The target is the regulatory chain of an archaeal aspartate carbamoyltransferase.

Target sequence: MVEENLEESLRIRKIERGTVIDHITPGTALYVLNILNITGIEGDIISVAMNVPSGKLKSGYKDVVKIENRELDSNEINIISLISPNATISIIREMNVVSKKRVEIPDEIHNVDIKCINPNCITNSNEPVKTHYKVKKREPLEIECQYCYKTMTYKDILGSLKK

Starting minibinder: GEEERIRRIVEKVKRGEPPDYENLSAEEKALAAAALFLPDIASREEILEILRGLARGEEVEPTSEELEEPLRRAKRVYELVLRELKEEEQ

Here is the predicted structure of the unmutated complex.
Amino acid sequence: MVEENLEESLRIRKIERGTVIDHITPGTALYVLNILNITGIEGDIISVAMNVPSGKLKSGYKDVVKIENRELDSNEINIISLISPNATISIIREMNVVSKKRVEIPDEIHNVDIKCINPNCITNSNEPVKTHYKVKKREPLEIECQYCYKTMTYKDILGSLKK
Amino acid sequence: GEEERIRRIVEKVKRGEPPDYENLSAEEKALAAAALFLPDIASREEILEILRGLARGEEVEPTSEELEEPLRRAKRVYELVLRELKEEEQ
Repeated sequence: MVEENLEESLRIRKIERGTVIDHITPGTALYVLNILNITGIEGDIISVAMNVPSGKLKSGYKDVVKIENRELDSNEINIISLISPNATISIIREMNVVSKKRVEIPDEIHNVDIKCINPNCITNSNEPVKTHYKVKKREPLEIECQYCYKTMTYKDILGSLKK
Repeated sequence: GEEERIRRIVEKVKRGEPPDYENLSAEEKALAAAALFLPDIASREEILEILRGLARGEEVEPTSEELEEPLRRAKRVYELVLRELKEEEQ
């Protein structure tokens, strides 16, 4: 019916400063927060809208996350691509978008809170070894641990996030 | 000592068990990570010689074609783990 207007009718408060993560794969917003280690205990206002209409994603739906008073850095933006490769990141200052970037899956990912599926891997010990993954395939997504060369699928990645 | 700990690394790796990283020195941790590539294609004694060679900084050459890629990965991971652990000490 008036589906194109539903995105515009979604009433989410404007933010003065922070980050908007838009065009998140529907149903995965909480995984995005998880991989960023954002739990809400930090005290910043976090708004999550799940399964809202989208004119841009093929499914017709999206999730949206707004994080007030926190600007995501390049590494944080890159790791979002592992959960939601079509996401758009907007940095807001003084109520203006000062940066807007679509995520892209990088060739390598460093220091991410994704546990290797190999229980024998040194990265799953108490040692201060930073994770290092190489992207083997983008579609379907496959990454390879550089310490033990085990591969992980998208499903493995989602399952490896903390609970 | 160190020789006995290397033997224990090899025993755990041959059994498919997690290495006991907490009780190893930084170099021994790197050896344990490197050893993960070897148990299906090398005997216990071959793995011991490879690990001893890595620890001494010697050139370690594959004794067969099947060992070429696993040994290359083992050497790379050995250096990667040492580098990471040195950075954390600083």

Every structure and every change in binding described here is a computed prediction, not a measurement.

## Arg73Met

Does Arg73Met improve predicted binding over the starting design, our current lead? No, it makes it far worse.

Arg73, in the binder's fourth helix, lies against the target's Tyr149. With methionine there, the complex has no reliable modelled arrangement. Methionine is also long and flexible, but lacks the flat, charged tip that lets arginine interact with an aromatic ring, so length alone seems insufficient.

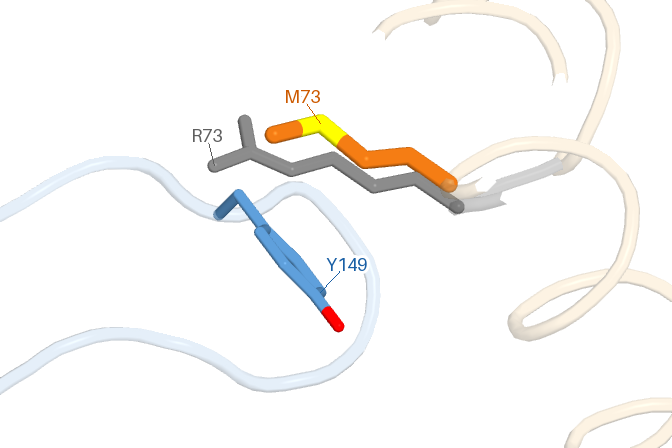
Arg73Met beside the target's Tyr149, with the old side chain in gray, the new one in orange and target residues in blue. In every panel, a dashed line is a polar contact in that particular model; a bond that most other predictions lack is treated as absent in the text.

## Leu80Ile/Glu84Asp/Glu88Arg

Is Leu80Ile/Glu84Asp/Glu88Arg expected to bind more tightly or more loosely than the current lead? Far more loosely.

These positions follow one face of the fourth helix. In the lead, Leu80 touches the target's Gln146 and Tyr147, Glu84 its Val129 and Tyr147, and Glu88 its Pro128. The candidate moves a branch, shortens a side chain and reverses a charge, and its placement becomes uncertain. We cannot tell which change is responsible.

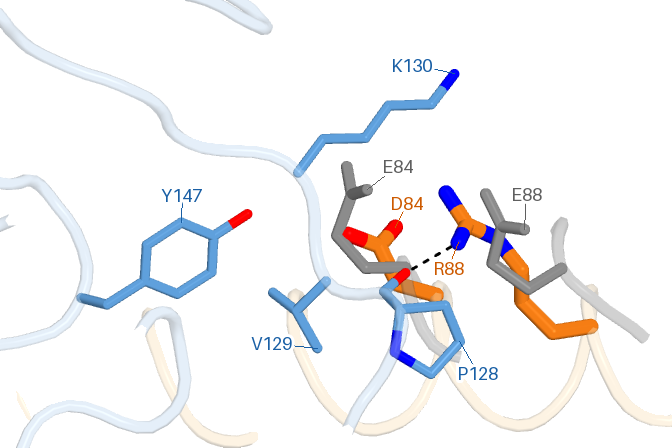
Glu84Asp and Glu88Arg with the target's Pro128, Val129, Lys130 and Tyr147.

## Leu85Pro

Is predicted binding diminished by Leu85Pro? Yes, severely.

The binder's Leu85 rests on Pro128 and Val129, a nonpolar patch on a target loop. Proline offers less reach and lacks the backbone NH that a helix needs for hydrogen bonding. Either could explain why no convincing complex emerges.

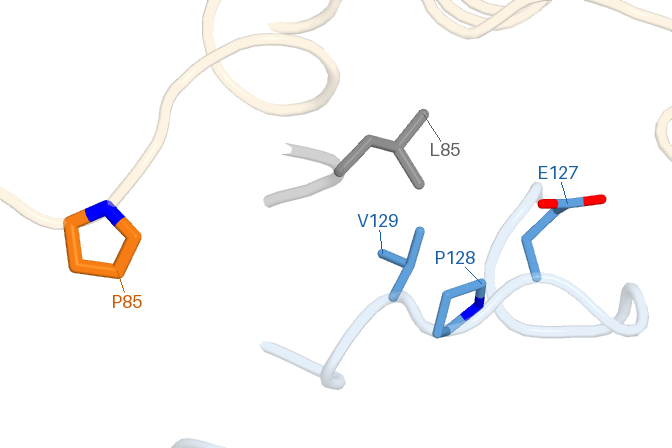
Leu85Pro, overlaid on the earlier design's pose, near the target's Glu127, Pro128 and Val129.

## Pro18Leu/Arg76Tyr/Leu85Trp

Does Pro18Leu/Arg76Tyr/Leu85Trp make a better predicted binder? No, a worse one.

In the lead, Pro18 sits in a loop against the target's Asn120, while Arg76 hydrogen-bonds to its Gln146 and Tyr149. Tyrosine cannot readily copy arginine's spread of hydrogen-bond donors, and tryptophan may be too bulky for Leu85's place on the target's Pro128 and Val129. These remain guesses, since the changes come together and the candidate's position is unresolved.

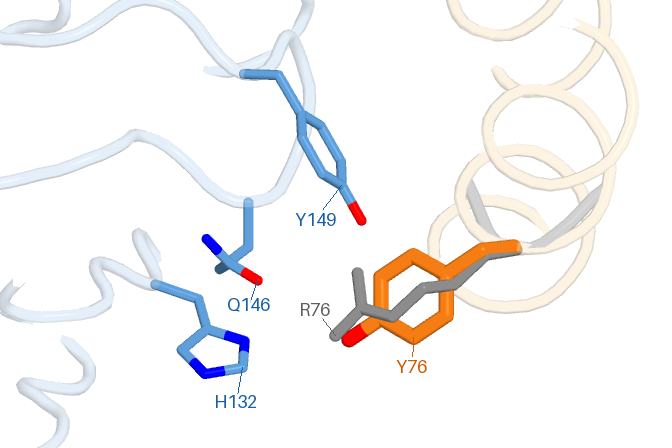
Arg76Tyr, overlaid on the earlier design's pose, with the target's His132, Gln146 and Tyr149.

## Leu85Ala

Should Leu85Ala hold the target more tightly or more loosely than the current lead? Far more loosely, the prediction says.

Alanine suits a helix well, yet this candidate also lacks a dependable fit. Helix disruption therefore seems not to be the whole story at binder position 85. More likely, the target's Pro128 and Val129 need covering, and a methyl group falls short.

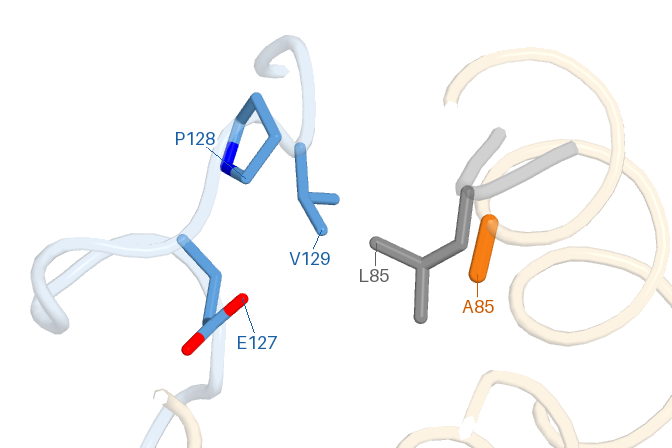
Leu85Ala near the target's Glu127, Pro128 and Val129.

## Tyr21Ile

Does Tyr21Ile weaken computed binding? Yes, greatly.

From a binder loop, Tyr21 hydrogen-bonds to the backbone of the target's Asn120 and lies against Ile122 and Ser125. Isoleucine is shorter and has no polar group. The candidate finds no clear placement, which suggests that this position needs reach, a hydrogen-bonding tip or both.

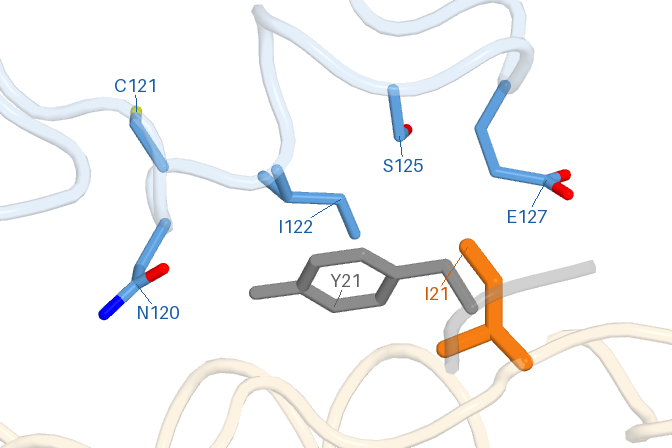
Tyr21Ile with the target's Asn120, Cys121, Ile122, Ser125 and Glu127.

## Pro19Asn/Tyr21Leu/Arg73Phe

Does Pro19Asn/Tyr21Leu/Arg73Phe raise predicted binding? No, it falls sharply.

The candidate replaces the proline touching the target's Asn120, the tyrosine bonded to that residue's backbone, and the arginine on the target's Tyr149. No trustworthy complex results. Nonpolar replacements at binder positions 21 and 73 have each fared poorly alone, so we learn little about Asn19.

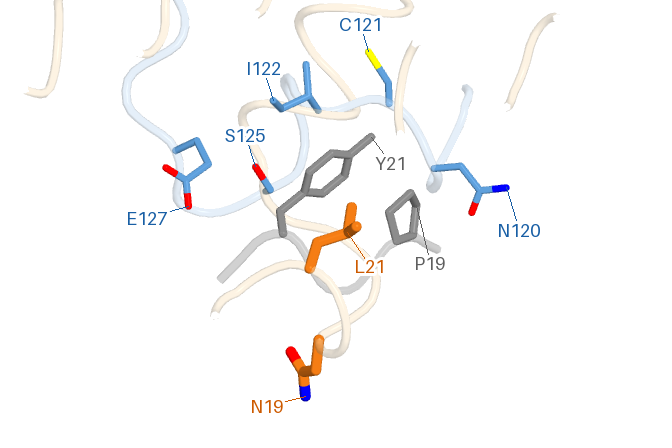
Tyr21Leu and Pro19Asn, overlaid on the earlier design's pose, near the target's Asn120, Cys121, Ile122, Ser125 and Glu127.

## Tyr21Asp/Lys29Ile/Glu84Phe

Is the modelled grip of Tyr21Asp/Lys29Ile/Glu84Phe tighter or looser than the current lead's? Much looser.

Lys29, in the binder's second helix, forms a salt bridge with the target's Glu127, which isoleucine cannot do. Asp21 puts a short, negative side chain near that same glutamate, and Phe84 brings a rigid ring to the position facing the target's Val129 and Tyr147. With the binding arrangement uncertain, none can be singled out.

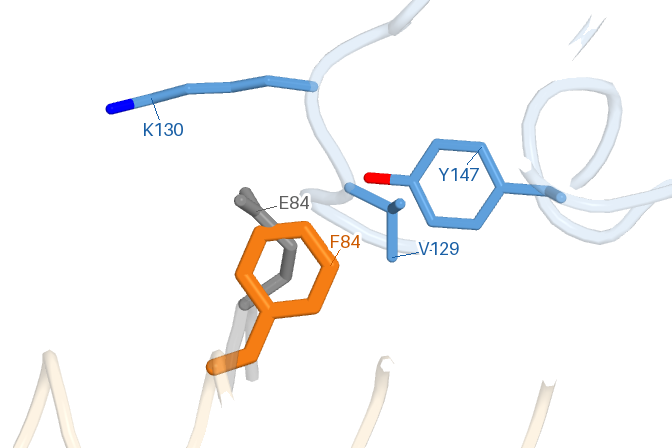
Glu84Phe, overlaid on the earlier design's pose, beside the target's Val129, Lys130 and Tyr147.

## Ala33Gln

Is predicted binding diminished by Ala33Gln? No, it is greatly enhanced, and this candidate becomes the current lead.

Ala33, in the second helix, makes no consistent contact. Glutamine reaches the target's Cys121, Ile122 and Tyr147 and hydrogen-bonds to the backbones of the last two. Its amide can both donate and accept hydrogen bonds, so it probably pays off by filling unused space while satisfying backbone groups on separate target segments.

Elsewhere, the binder's Tyr21 gains contact with the target's Glu127 and Glu88 forms a salt bridge with its Lys130, while Arg76 loses its hydrogen bond to Gln146.

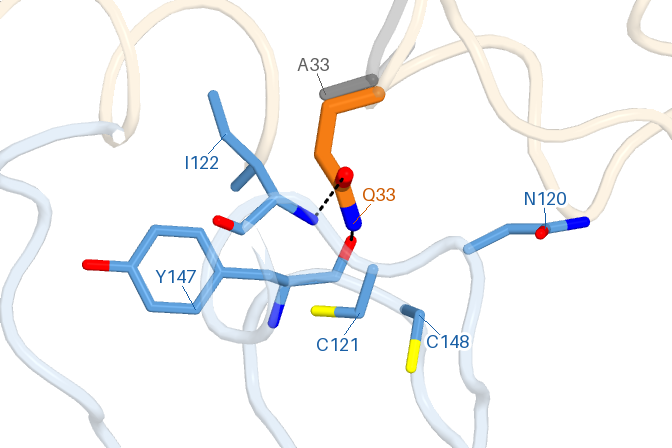
Ala33Gln among the target's Asn120, Cys121, Ile122, Tyr147 and Cys148.

## Pro18His/Glu22Thr/Arg73Phe

With Gln33 in place, does Pro18His/Glu22Thr/Arg73Phe improve predicted binding? No, it is far worse.

In the current lead, Pro18 only grazes the target's Asn120, Glu22 hydrogen-bonds to its Asn126, and Arg73 pairs with its Glu144 while still touching Tyr149. Threonine has less reach than glutamate, and phenylalanine cannot form a salt bridge. The candidate has no well-defined fit, consistent with the earlier cost of removing Arg73, though the loop changes may contribute.

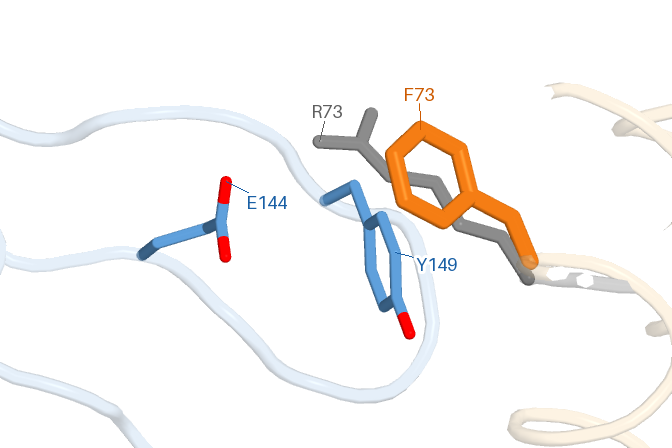
Arg73Phe beside the target's Glu144 and Tyr149.

## Pro19Ile/Tyr21Arg/Glu84Ile

Is Pro19Ile/Tyr21Arg/Glu84Ile predicted to bind more tightly or more loosely than the current lead? More tightly, so it takes over as the lead, keeping Gln33.

Arg21 preserves tyrosine's hydrogen bond to the target's Asn120 backbone and its contacts with Ile122 and Ser125, but drops the bond to Ile122's backbone and the contact with Glu127. A ring thus seems unnecessary if the side chain is long and can donate a hydrogen bond. Ile84 gives up glutamate's bond to the target's Lys130 backbone and sits against both Val129 and Tyr147, a plausible home for a hydrophobic group. Ile19 only brushes Asn120, where proline lay closer.

The binder's Glu17 backbone now bonds to the target's Asn120, and Arg76 to its Gln146 backbone. Meanwhile, the binder's Val81 leaves Ile122 and Glu88 loses its salt bridge. The gain belongs to the three changes as a set.

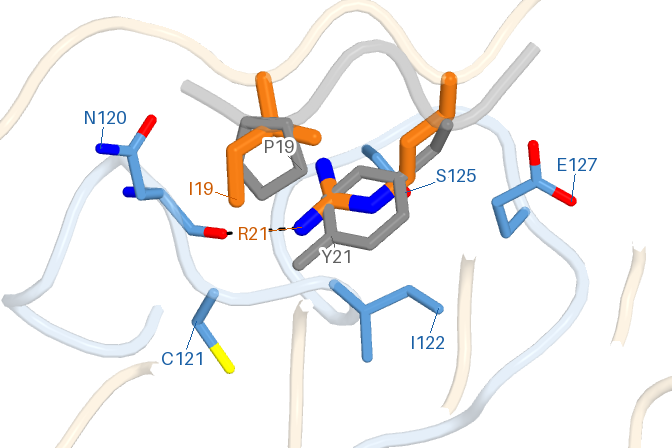
Tyr21Arg and Pro19Ile with the target's Asn120, Cys121, Ile122, Ser125 and Glu127.

## Lys29Arg

Does Lys29Arg reduce expected binding? Yes, by a large margin.

Like lysine, Arg29 touches the target's Glu127 and forms a salt bridge with it. The only contact lost is distant, between the binder's Arg76 and the target's Gln146 backbone. The contacts do not explain so large a drop, but keeping the charge is evidently no guarantee.

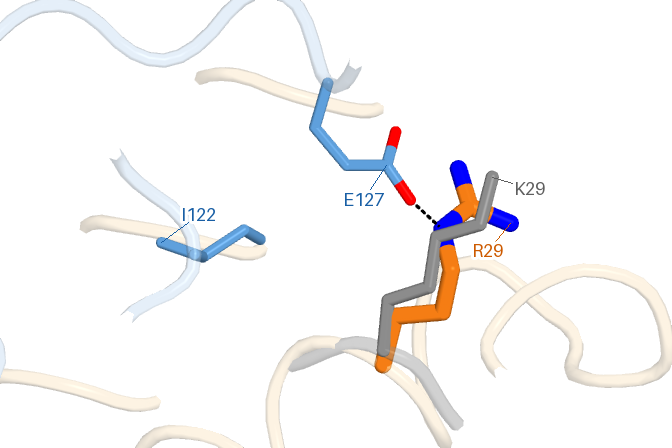
Lys29Arg near the target's Ile122 and Glu127.

## Ile84Met

Does Ile84Met strengthen predicted binding? No, it weakens it.

Methionine keeps isoleucine's contact with the target's Val129 but loses Tyr147, and the binder's Arg76 again lets go of the Gln146 backbone. Both side chains are hydrophobic, so shape probably matters: compact, branched isoleucine may fit this spot better than a flexible chain.

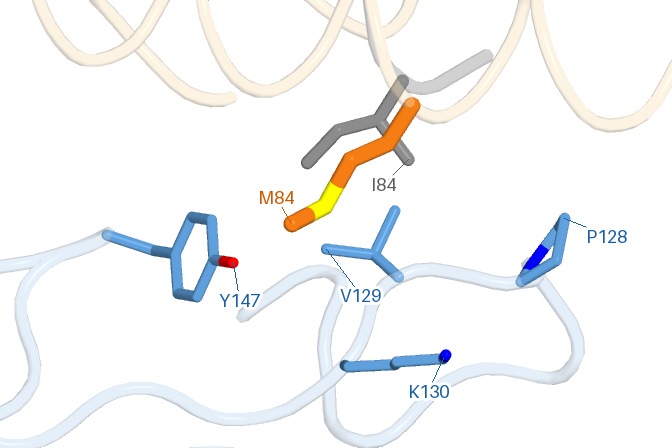
Ile84Met with the target's Pro128, Val129, Lys130 and Tyr147.

## Arg21Gln/Gln33Val/Arg76Tyr

Do we expect Arg21Gln/Gln33Val/Arg76Tyr to bind more tightly or more loosely than the current lead? Far more loosely.

All three original side chains hydrogen-bond to target backbone: Arg21 at Asn120, Gln33 at Ile122 and Tyr147, and Arg76 at Gln146. Glutamine is shorter than arginine, valine has no polar tip, and tyrosine has a different geometry. The candidate cannot be placed reliably. Losing Gln33 is a likely contributor, given its earlier benefit, but is not isolated here.

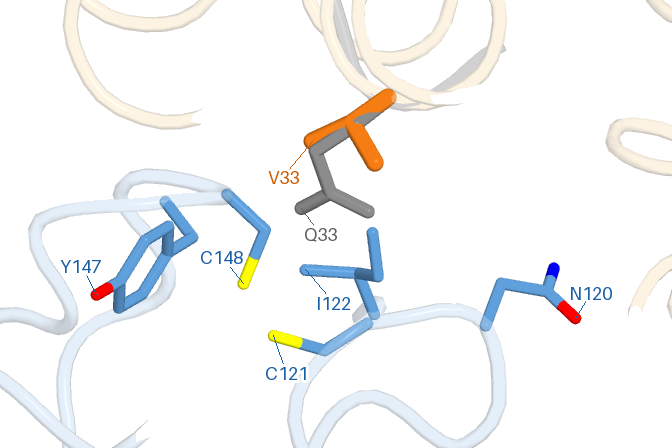
Gln33Val among the target's Asn120, Cys121, Ile122, Tyr147 and Cys148.

## Ser25Thr

Is predicted binding diminished by Ser25Thr? No, it stays about the same, and the current lead stands.

Neither serine nor threonine at this binder loop position makes lasting contact with the target, so the extra methyl group presumably has little to affect.

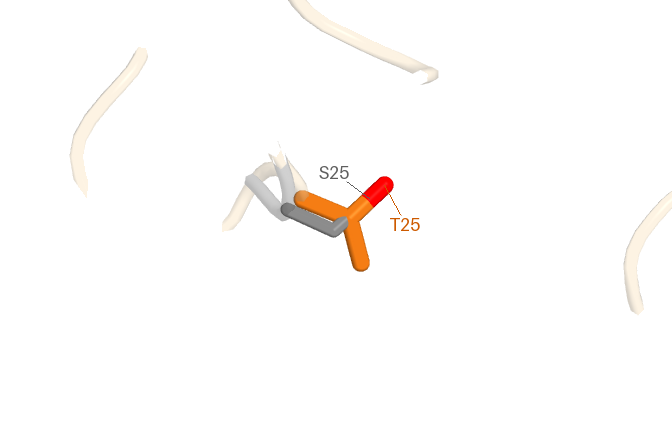
Ser25Thr, with no target residue close enough to be drawn.

## What the target wants

The best design carries Pro19Ile/Tyr21Arg/Ala33Gln/Glu84Ile. It is predicted to bind far better than the start, with a confidently modelled interface.

Final sequence: GEEERIRRIVEKVKRGEPIDRENLSAEEKALAQAALFLPDIASREEILEILRGLARGEEVEPTSEELEEPLRRAKRVYELVLRILKEEEQ

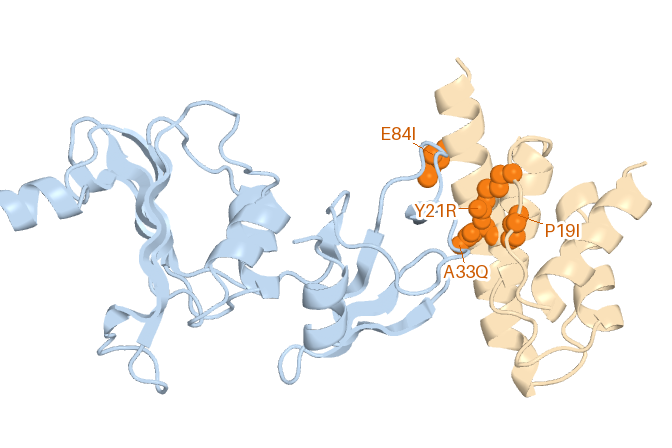
The final complex, with the target in pale blue, the binder in pale orange and side chains that differ from the start as orange spheres.

The predictions favor polar side chains long enough to reach the target's backbone. The clearest case is the binder's Gln33, linking the target's Ile122 and Tyr147. Binder position 21 suits a long hydrogen-bond donor, arginine or tyrosine, aimed at the target's Asn120.

They also favor hydrophobic cover along the fourth helix: Ile84 on the target's Val129 and Tyr147, and Leu85 on its Pro128 and Val129. The binder's Val77, Leu80 and Val81 also meet Tyr147, while Leu36 and Phe37 cover the target's Cys148, though none of these was changed alone.

Among charged residues, the predictions favor keeping Lys29 opposite the target's Glu127 and Arg73 on its Tyr149, even though the target's like-charged Lys136 lies nearby. Arg76 bonds to the target's Gln146 and Tyr149, but was only replaced in combinations.

They argue against nonpolar replacements at binder positions 21 and 73, alanine or proline at 85, methionine at 84, and even the seemingly mild arginine at 29.